Designing a minibinder against fatty acid-binding protein homolog 1

The starting design is a helical minibinder of 83 residues that lays its second helix across fatty acid-binding protein homolog 1 from Diphyllobothriidae. All structures and binding changes here are computed predictions, not experimental observations.

Target sequence: MEIVLACSVGSQFPFTRSLSLSLNMEAFLGSWKLTDGGNLEPMVNRLGSNVPVKKVEEVLNAPMTIERDGNGYSMHADSSVMKYEYKFKLGEEFQHATLSGQQIKSLITLERNTLKQVDYAEKPITIESVVEGNKLTMTVRMEDLVAVRHYTKV

Starting design: MSEEEERRKLRELIREIARLIEEKKDEAETLEDLLVLRWLAKVFIAQFAARHGVDQERAKRAMEARLAPIERRVRRAERRRRR

Co-folded model of the target and the binder:
């Protein structure tokens, strides 16, 4: 993979080749344990999907792993309830199953230092994550509901 | 994907759903347990369909016979709770 980077310091030769750096994505890779965070129960309830709310929360609160998978990435949560996973490439819409048992389209992008996921469900959901050191802060929004969740790298 | 390949994938899905139900049947004693089992099956079917590029509605229809006993137990248990 060619690294693309615009460099403006100390160079007497302009770069005609951009260095492509996935530095912000590298920071997101690994396994993350929820250490403090907003309750997702209101959002689960508002979906009106007749799901077992506490079990859904167990999956959503499980350790989260993001890793490289071929030319893209995978995200998975490994709870005692079930193994939940999906695969994606940055900037490419993909279909995956929600925890309500529906297929939806989603888009995951990396915008500066923010990993942003948009789920095009009946009630759209946005998930924005920022990493600082070994801490990940995730903000989940659905309609007027907002939950802020804090993870630590394990 | 050819129709033949899709049918093979659907047969694989049927086996995996049967295994999931068998693993959980001894735990499915209450309405809550039945709702969890139904939910697990639905998510599994959706994940399988997404993973293998199978039409979700065809996958749901192929699984109806395997899910029908659970659906009947759920409806029966729900009626008892209203009494």
């Amino acid at each position: 993979m060619e690294i693309v980077l615009a460099c403006s310091v100390g160079s007497q030769f302009p770069f005609t080749r951009s260095l492509s750096l996935s530095l912000n994505m590298e920071a997101f890779l690994g396994s993350w344990k929820l250490t403090d965070g907003g309750n997702l129960e209101p959002m689960v309830n508002r979906l009106g999907s007749n799901v077992p709310v506490k079990k859904v929360e167990e999956v959503l609160n499980a350790p989260m792993t993001i890793e490289r998978d071929g030319n893209g990435y995978s995200m998975h949560a490994d709870s005692s309830v079930m193994k939940y996973e999906y695969k994606f490439k940055l900037g490419e819409e993909f279909q995956h199953a929600t925890l309500s048992g529906q297929q939806i389209k989603s888009l995951i992008t990396l915008e500066r230092n923010t990993l942003k996921q948009v789920d095009y469900a009946e009630k759209p959901i946005t998930i924005e994550s920022v990493v600082e050191g070994n801490k990940l802060t995730m903000t989940v929004r659905m309609e007027d509901l907002v939950a802020v969740r804090h993870y630590t790298k394990v | 994907m050819s129709e033949e390949e899709e049918r093979r994938k659907l047969r694989e899905l049927i086996r995996e759903i049967a295994r999931l139900i068998e693993e959980k049947k001894d735990e499915a004693e209450t309405l809550e347990d039945l709702l969890v089992l139904r939910w697990l099956a639905k998510v599994f079917i959706a994940q399988f369909a997404a993973r293998h590029g199978v039409d979700q509605e065809r996958a749901k229809r192929a699984m109806e016979a395997r899910l029908a006993p659970i659906e009947r137990r759920v409806r029966r248990a729900e009626r008892r709770r209203r009494r």

On helix 2 of the binder, Trp39 nestles among target Val51, Pro52, Lys55, Val56, Val81 and Met82 and hydrogen-bonds to the backbone of target Leu99. Binder Val36, Leu40 and Val43 extend this largely nonpolar patch. Farther along, binder Ala46, Gln47 and Ala50 lie against the target strands carrying His96, Ala97 and Gly101, while Gln56 on helix 3 reaches target Gly101 and Gln103. Each design below makes replacements in the template, meaning the best binder so far.

1. Q: What does Gln56Pro do? A: Predicted binding is essentially unchanged, and the template stays. Proline still rests against target Gln103 but gives up the glutamine's hydrogen bonds to the backbone of target Gly101 and Gln103. Those bonds appear to add little, perhaps because water can satisfy the same groups.

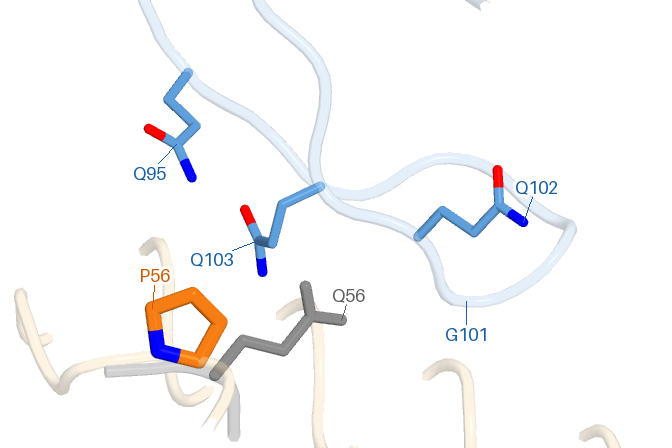
Gln56Pro is shown with the old side chain in gray, the new one in orange, and target Gln95, Gly101, Gln102 and Gln103 in blue. Only one of the repeated predictions is pictured each time, with dashes for its possible hydrogen bonds; a bond that most other predictions lack is treated as absent in the text.

2. Q: How does Ala49Leu + Ala50Leu fare? A: The pair is predicted to impair binding. On helix 2, Leu50 spreads beyond the alanine's contact with target His96 to Gln95, Ala97 and Gln103, while position 49 still only grazes Gln103. Binder Gln56 loses its packing against that same target residue, so the added bulk may compete with an existing contact.

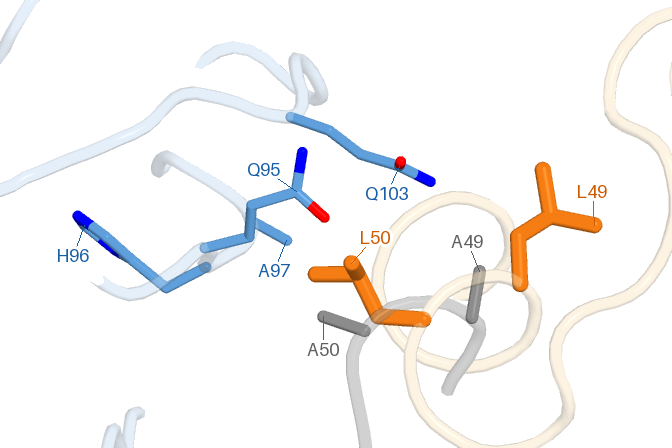
Ala49Leu + Ala50Leu is shown with target Gln95, His96, Ala97 and Gln103.

3. Q: What follows from Arg51Gln? A: Predicted binding stays about level, so the replacement is not kept. The arginine, on helix 2, only brushes target Glu85 in this template, and the shorter, neutral glutamine finds no lasting partner. Binder Leu40 also slips off target Met82, at no evident net cost.

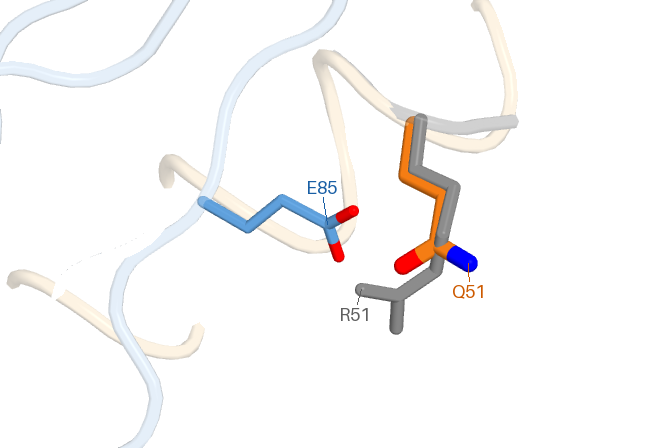
Arg51Gln is shown beside target Glu85.

4. Q: What is the effect of Ala46Thr? A: Predicted binding is reduced. Alanine sits against target Ala97 and Gly101. Threonine keeps these contacts, adds target Gln102 and Gln103, and hydrogen-bonds to the Gly101 backbone. The extra contacts do not explain the decline, although a side chain branched so near the backbone may fit awkwardly here and is generally less suited to a helix.

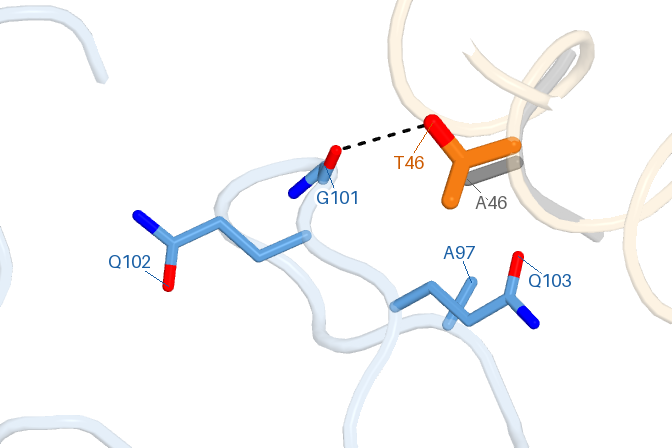
Ala46Thr is shown with target Ala97, Gly101, Gln102 and Gln103.

5. Q: What happens with Glu23Ala + Gln56His? A: Together they are predicted to improve binding, and this design becomes the template. His56 trades the glutamine's hydrogen bonds to the target backbone for packing against target Gln102 as well as Gln103, a surface that may suit a flat ring. Position 23, on helix 1, has no stable contact with the target before or after, though alanine may favor the helix. Neither replacement can be credited alone.

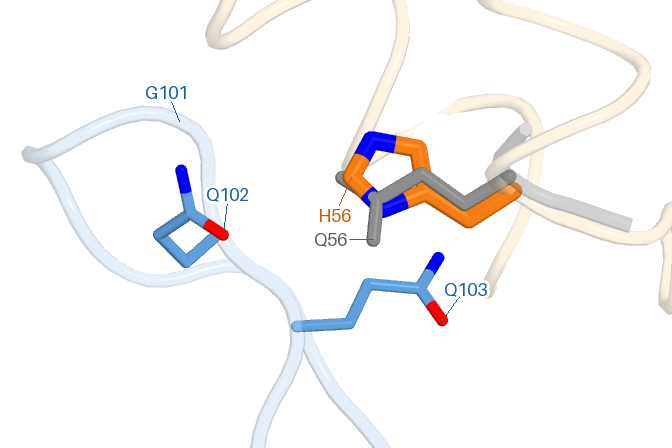
Gln56His is shown with target Gly101, Gln102 and Gln103.

6. Q: How does Lys42Gln + Val43Asp affect the design? A: Predicted binding is sharply reduced. In the template, binder Lys42 skims target Gly101, and Val43 presses against target Met82 and Leu99. The new design cannot be placed reliably on the target, so its contacts are unknown. A likely cause is the cost of burying a charged aspartate against nonpolar side chains, but that replacement is not tested separately.

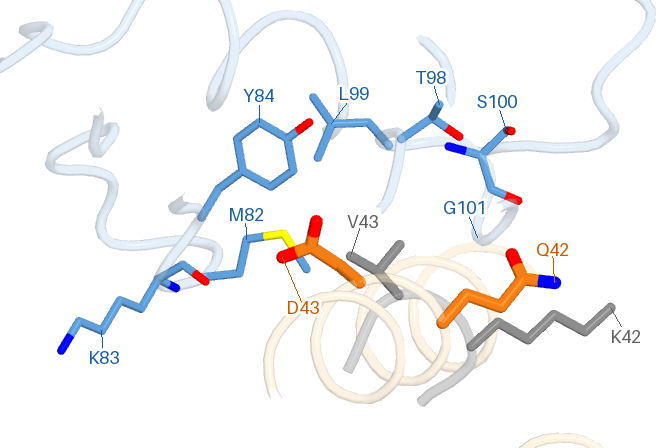
Lys42Gln + Val43Asp is overlaid on the template's pose, with target residues including Met82, Leu99 and Gly101.

7. Q: What comes of Arg38Thr + Arg51Tyr? A: This combination is predicted to impair binding severely. In the current template, binder Arg51 forms a salt bridge with target Glu85, and Arg38 lightly touches target Asn50. Neither new residue holds a contact. Binder Leu35 settles onto target Pro52, but the hydrogen bonds from the binder's Ala46 backbone to target Gln103 and from binder Gln47 to the Glu85 backbone disappear. Losing these polar links together plausibly loosens the helix's hold on the strands.

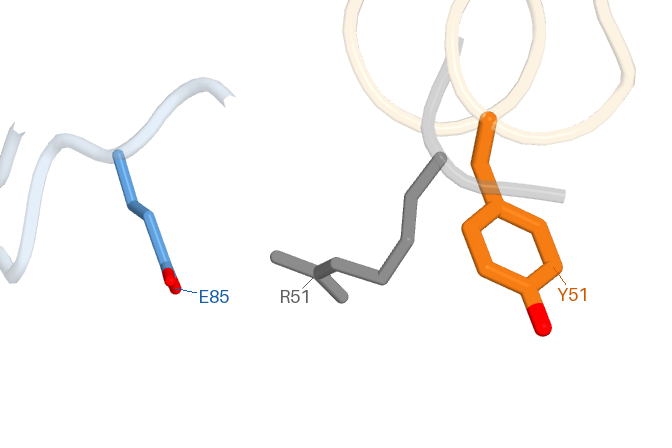
Arg51Tyr is shown beside target Glu85.

8. Q: What does Trp39Tyr + Val43Leu do? A: Predicted binding is greatly reduced. Tyr39 retains target Val51, Val56 and the bond to the Leu99 backbone, but loses Pro52, Lys55, Val81 and Met82. Leu43 keeps the valine's partners. The binder shifts, gaining contacts near the start of helix 2, including a salt bridge from its Asp33 to target Lys55, while its Leu40, Ala46 and Gln47 lose interactions. The smaller ring probably fills the site poorly, though the larger leucine could also drive the shift.

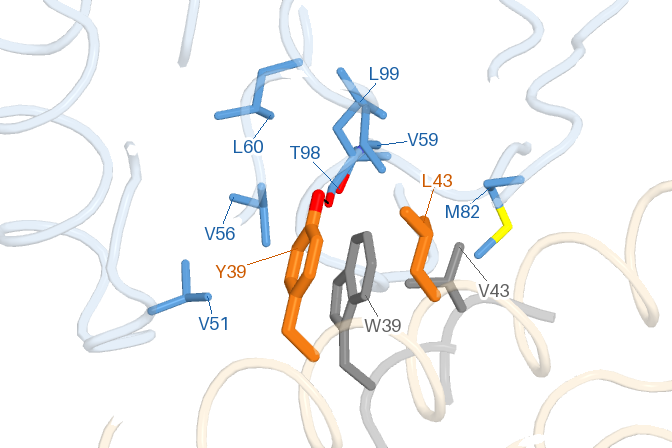
Trp39Tyr + Val43Leu is shown with target residues including Val51, Val56, Met82 and Leu99.

9. Q: How does Val36Ser + Ala50Ser fare? A: The serines are predicted to impair binding. Binder Val36 lies against target Pro52 and Lys55, whereas Ser36 reaches only Pro52. Ser50 exchanges contact with target His96 for a hydrogen bond to the backbone of target Gln95. The new bond seems not to repay the lost packing, and either position could be responsible.

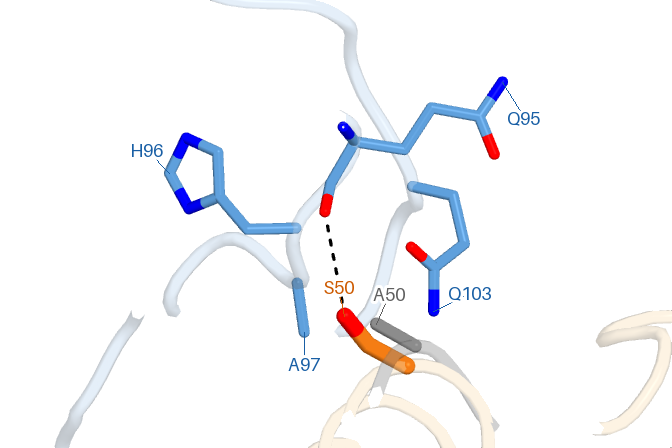
Ala50Ser is shown with target Gln95, His96, Ala97 and Gln103.

10. Q: What is the effect of Arg38Tyr? A: Predicted binding is reduced. The arginine's glancing contact with target Asn50 goes, tyrosine gains none, and binder Gln47 comes away from target Tyr84. Arg38 may matter indirectly, through its charge or the seating of helix 2, since its own contact explains little.

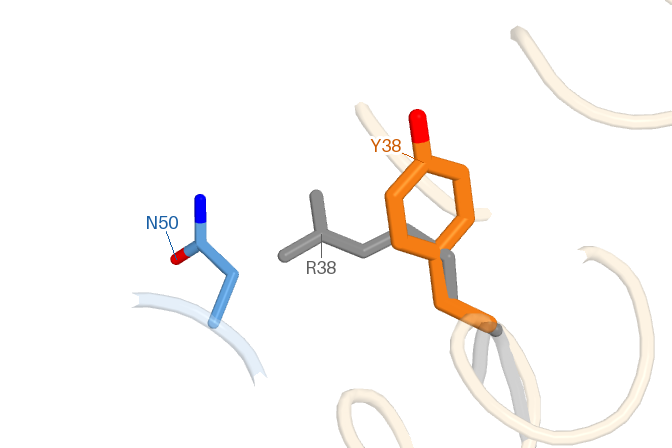
Arg38Tyr is shown beside target Asn50.

11. Q: What happens with Leu35Asn + Ala50Asn? A: These replacements are predicted to impair binding. Asn35 loses the leucine's faint touch on target Pro52, Asn50 still meets target His96, and binder His56 parts from target Gln102. Asparagine favors a helix much less than leucine or alanine does, which may add to these modest changes.

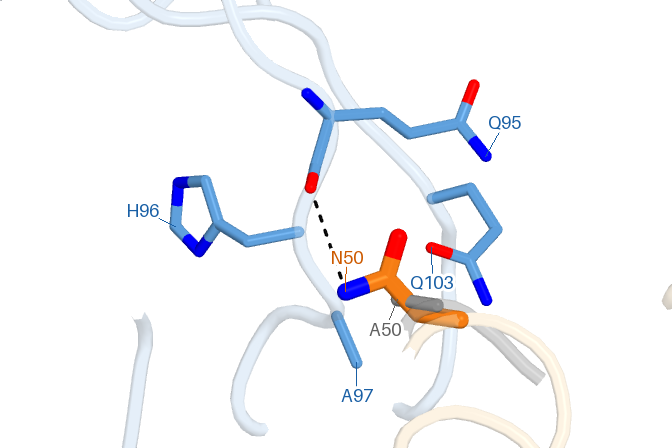
Ala50Asn is shown with target Gln95, His96, Ala97 and Gln103.

12. Q: What follows from Ala49Val + His56Tyr? A: For this design, predicted binding is reduced. Val49 makes fuller contact with target Gln103 than alanine does. Tyr56, however, only grazes target Gly101 and Gln103, where histidine lies against Gln102 and Gln103. The larger ring may fit less well, or the valine may hinder its approach.

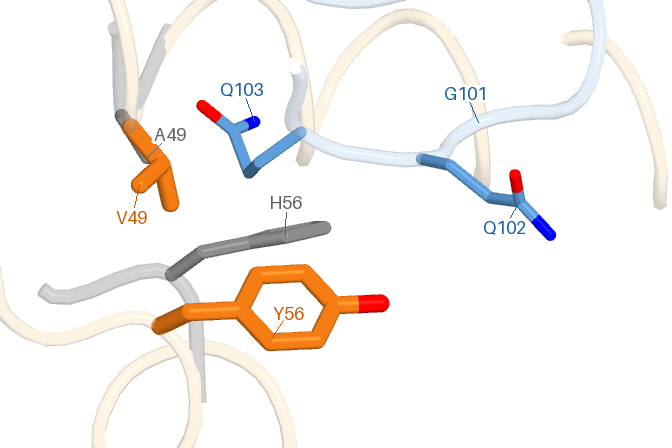
Ala49Val + His56Tyr is shown with target Gly101, Gln102 and Gln103.

13. Q: How does Leu35Ile + Ala46Leu affect the design? A: It is predicted to impair binding heavily. Ile35 sits more fully on target Pro52, and Leu46 adds target Gln102 and Gln103 to the alanine's packing partners. Yet the backbone hydrogen bond from position 46 to Gln103 is lost, binder Gln47 leaves target Ala97, and binder His56 leaves Gln102. Taken with Ala46Thr, this suggests that the strands leave little room at position 46.

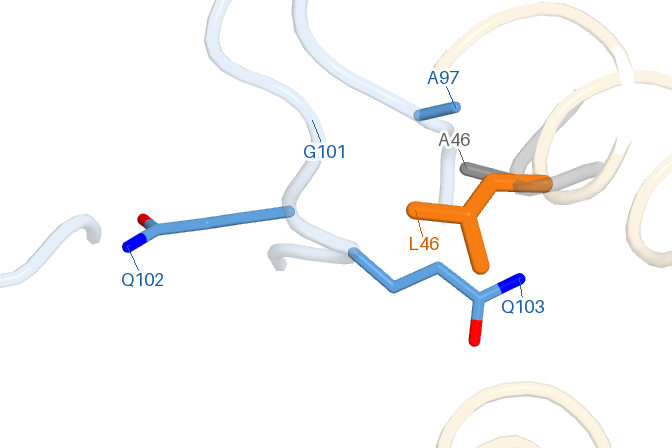
Ala46Leu is shown with target Ala97, Gly101, Gln102 and Gln103.

14. Q: What does Lys42Asn do? A: Predicted binding is about the same, and the template keeps its lysine. Either side chain merely skims target Gly101, so the positive charge seems dispensable. This strengthens the suspicion that aspartate causes most of the loss in Lys42Gln + Val43Asp.

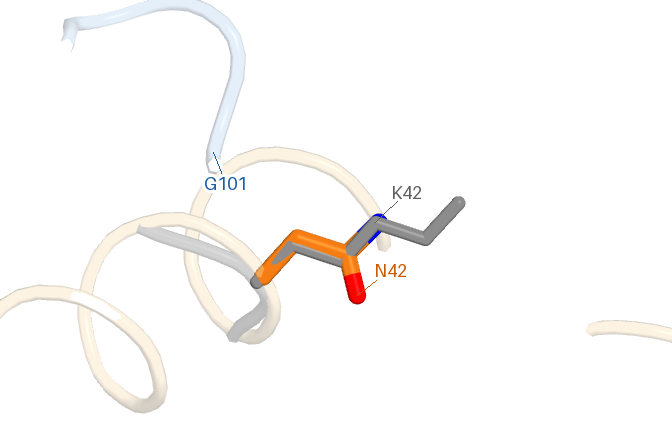
Lys42Asn is shown beside target Gly101.

15. Q: What comes of Gln47Arg? A: The replacement is predicted to impair binding. Glutamine rests on target Tyr84 and Ala97 and hydrogen-bonds to the backbone of target Glu85. Arginine keeps Ala97 but loses Tyr84 and bonds to the backbone of target Lys83 instead, while binder Ala46 loses contact with Ala97. A compact amide, able both to donate and to accept hydrogen bonds, may match this strand better than the longer arginine, whose side chain only donates.

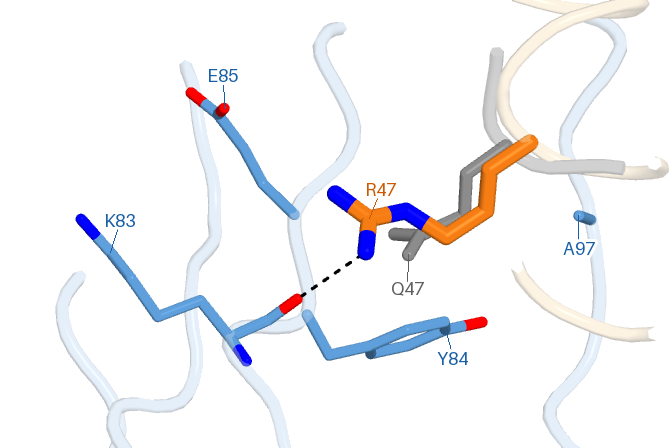
Gln47Arg is shown with target Lys83, Tyr84, Glu85 and Ala97.

16. Q: How does Met63Ala fare? A: Predicted binding is improved, and this design becomes the template. Position 63, on helix 3, makes no lasting target contact as either residue, so direct contacts do not explain the gain. Alanine may alter how the binder's helices settle together. In the new template, binder Gln47 bonds to the backbone of target Lys83 as well as Glu85.

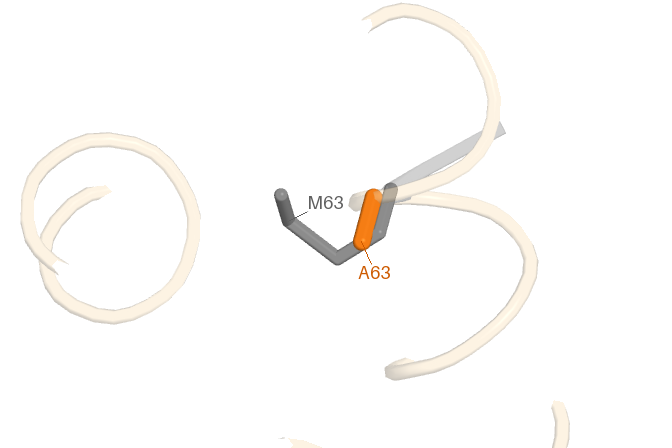
Met63Ala is shown with no target residue near enough to draw.

17. Q: What is the effect of Glu29Lys? A: Predicted binding is effectively unchanged, so the template stands. This binder loop position engages the target with neither side chain, which probably explains why reversing its charge matters so little.

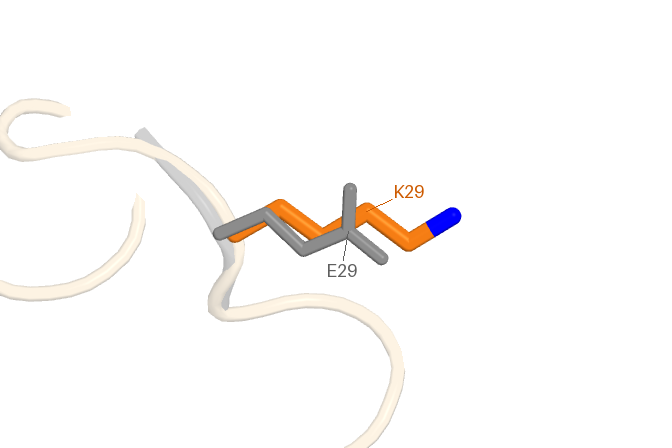
Glu29Lys is shown with no target residue near enough to draw.

18. Q: What happens with Gln47Met? A: Predicted binding is strongly reduced. The glutamine bonds to the backbone of target Lys83 and Glu85 while lying against target Tyr84 and Ala97. With methionine, no dependable bound arrangement emerges. Methionine is similar in size but lacks the amide, which suggests that hydrogen bonding here helps to position the binder.

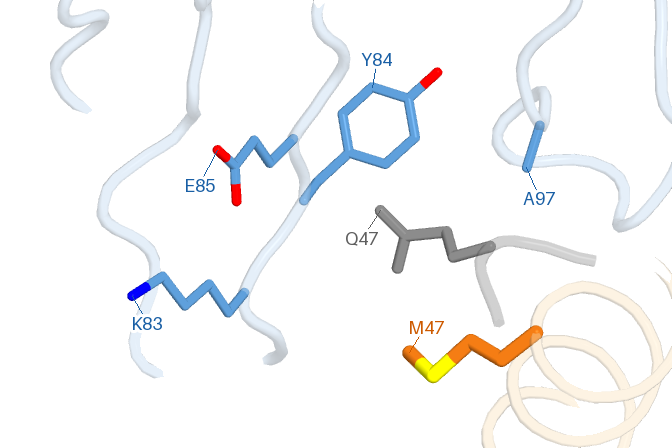
Gln47Met is overlaid on the template's pose, with target Lys83, Tyr84, Glu85 and Ala97.

The best design overall is design 16, which carries Glu23Ala + Gln56His + Met63Ala. Its predicted binding is greatly improved over the start, and its interface is modelled with confidence.

Final design: MSEEEERRKLRELIREIARLIEAKKDEAETLEDLLVLRWLAKVFIAQFAARHGVDHERAKRAAEARLAPIERRVRRAERRRRR

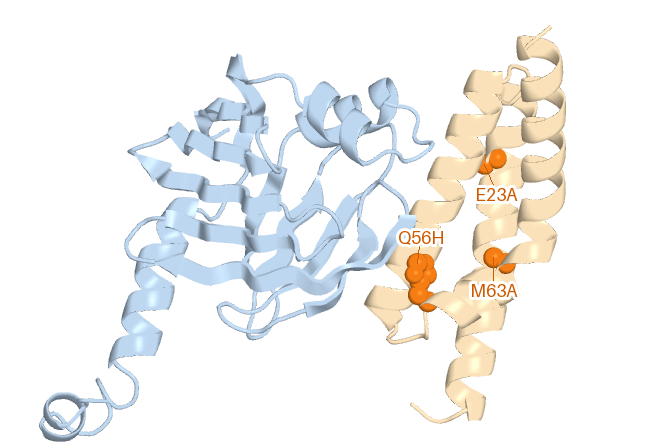
The whole final complex is shown with the target in pale blue, the binder in pale orange, and side chains that differ from the start as orange spheres.

For this target, the predictions favor a helix that is nonpolar at one end of its contact face and precisely polar toward the other. Binder Trp39 supplies a large aromatic ring, supported by Val36, Leu40 and Val43, to cover the patch around target Pro52, Met82 and Leu99. Against the strands, they favor a small alanine at binder position 46 and a glutamine at 47 to bond with the target backbone. Histidine is favored at binder position 56, though only tested together with Ala23, and alanine is favored away from the interface at 63.

The predictions also favor keeping binder Arg38 and, less certainly, Ala49, Ala50 and Arg51, while positions 29 and 42 appear tolerant. They argue against bulk at 46 and loss of the amide at 47 and, on evidence from paired replacements, against a smaller ring at 39 or a negative charge at 43. Added contacts alone are no guide to better predicted binding, especially when they displace those the helix already makes.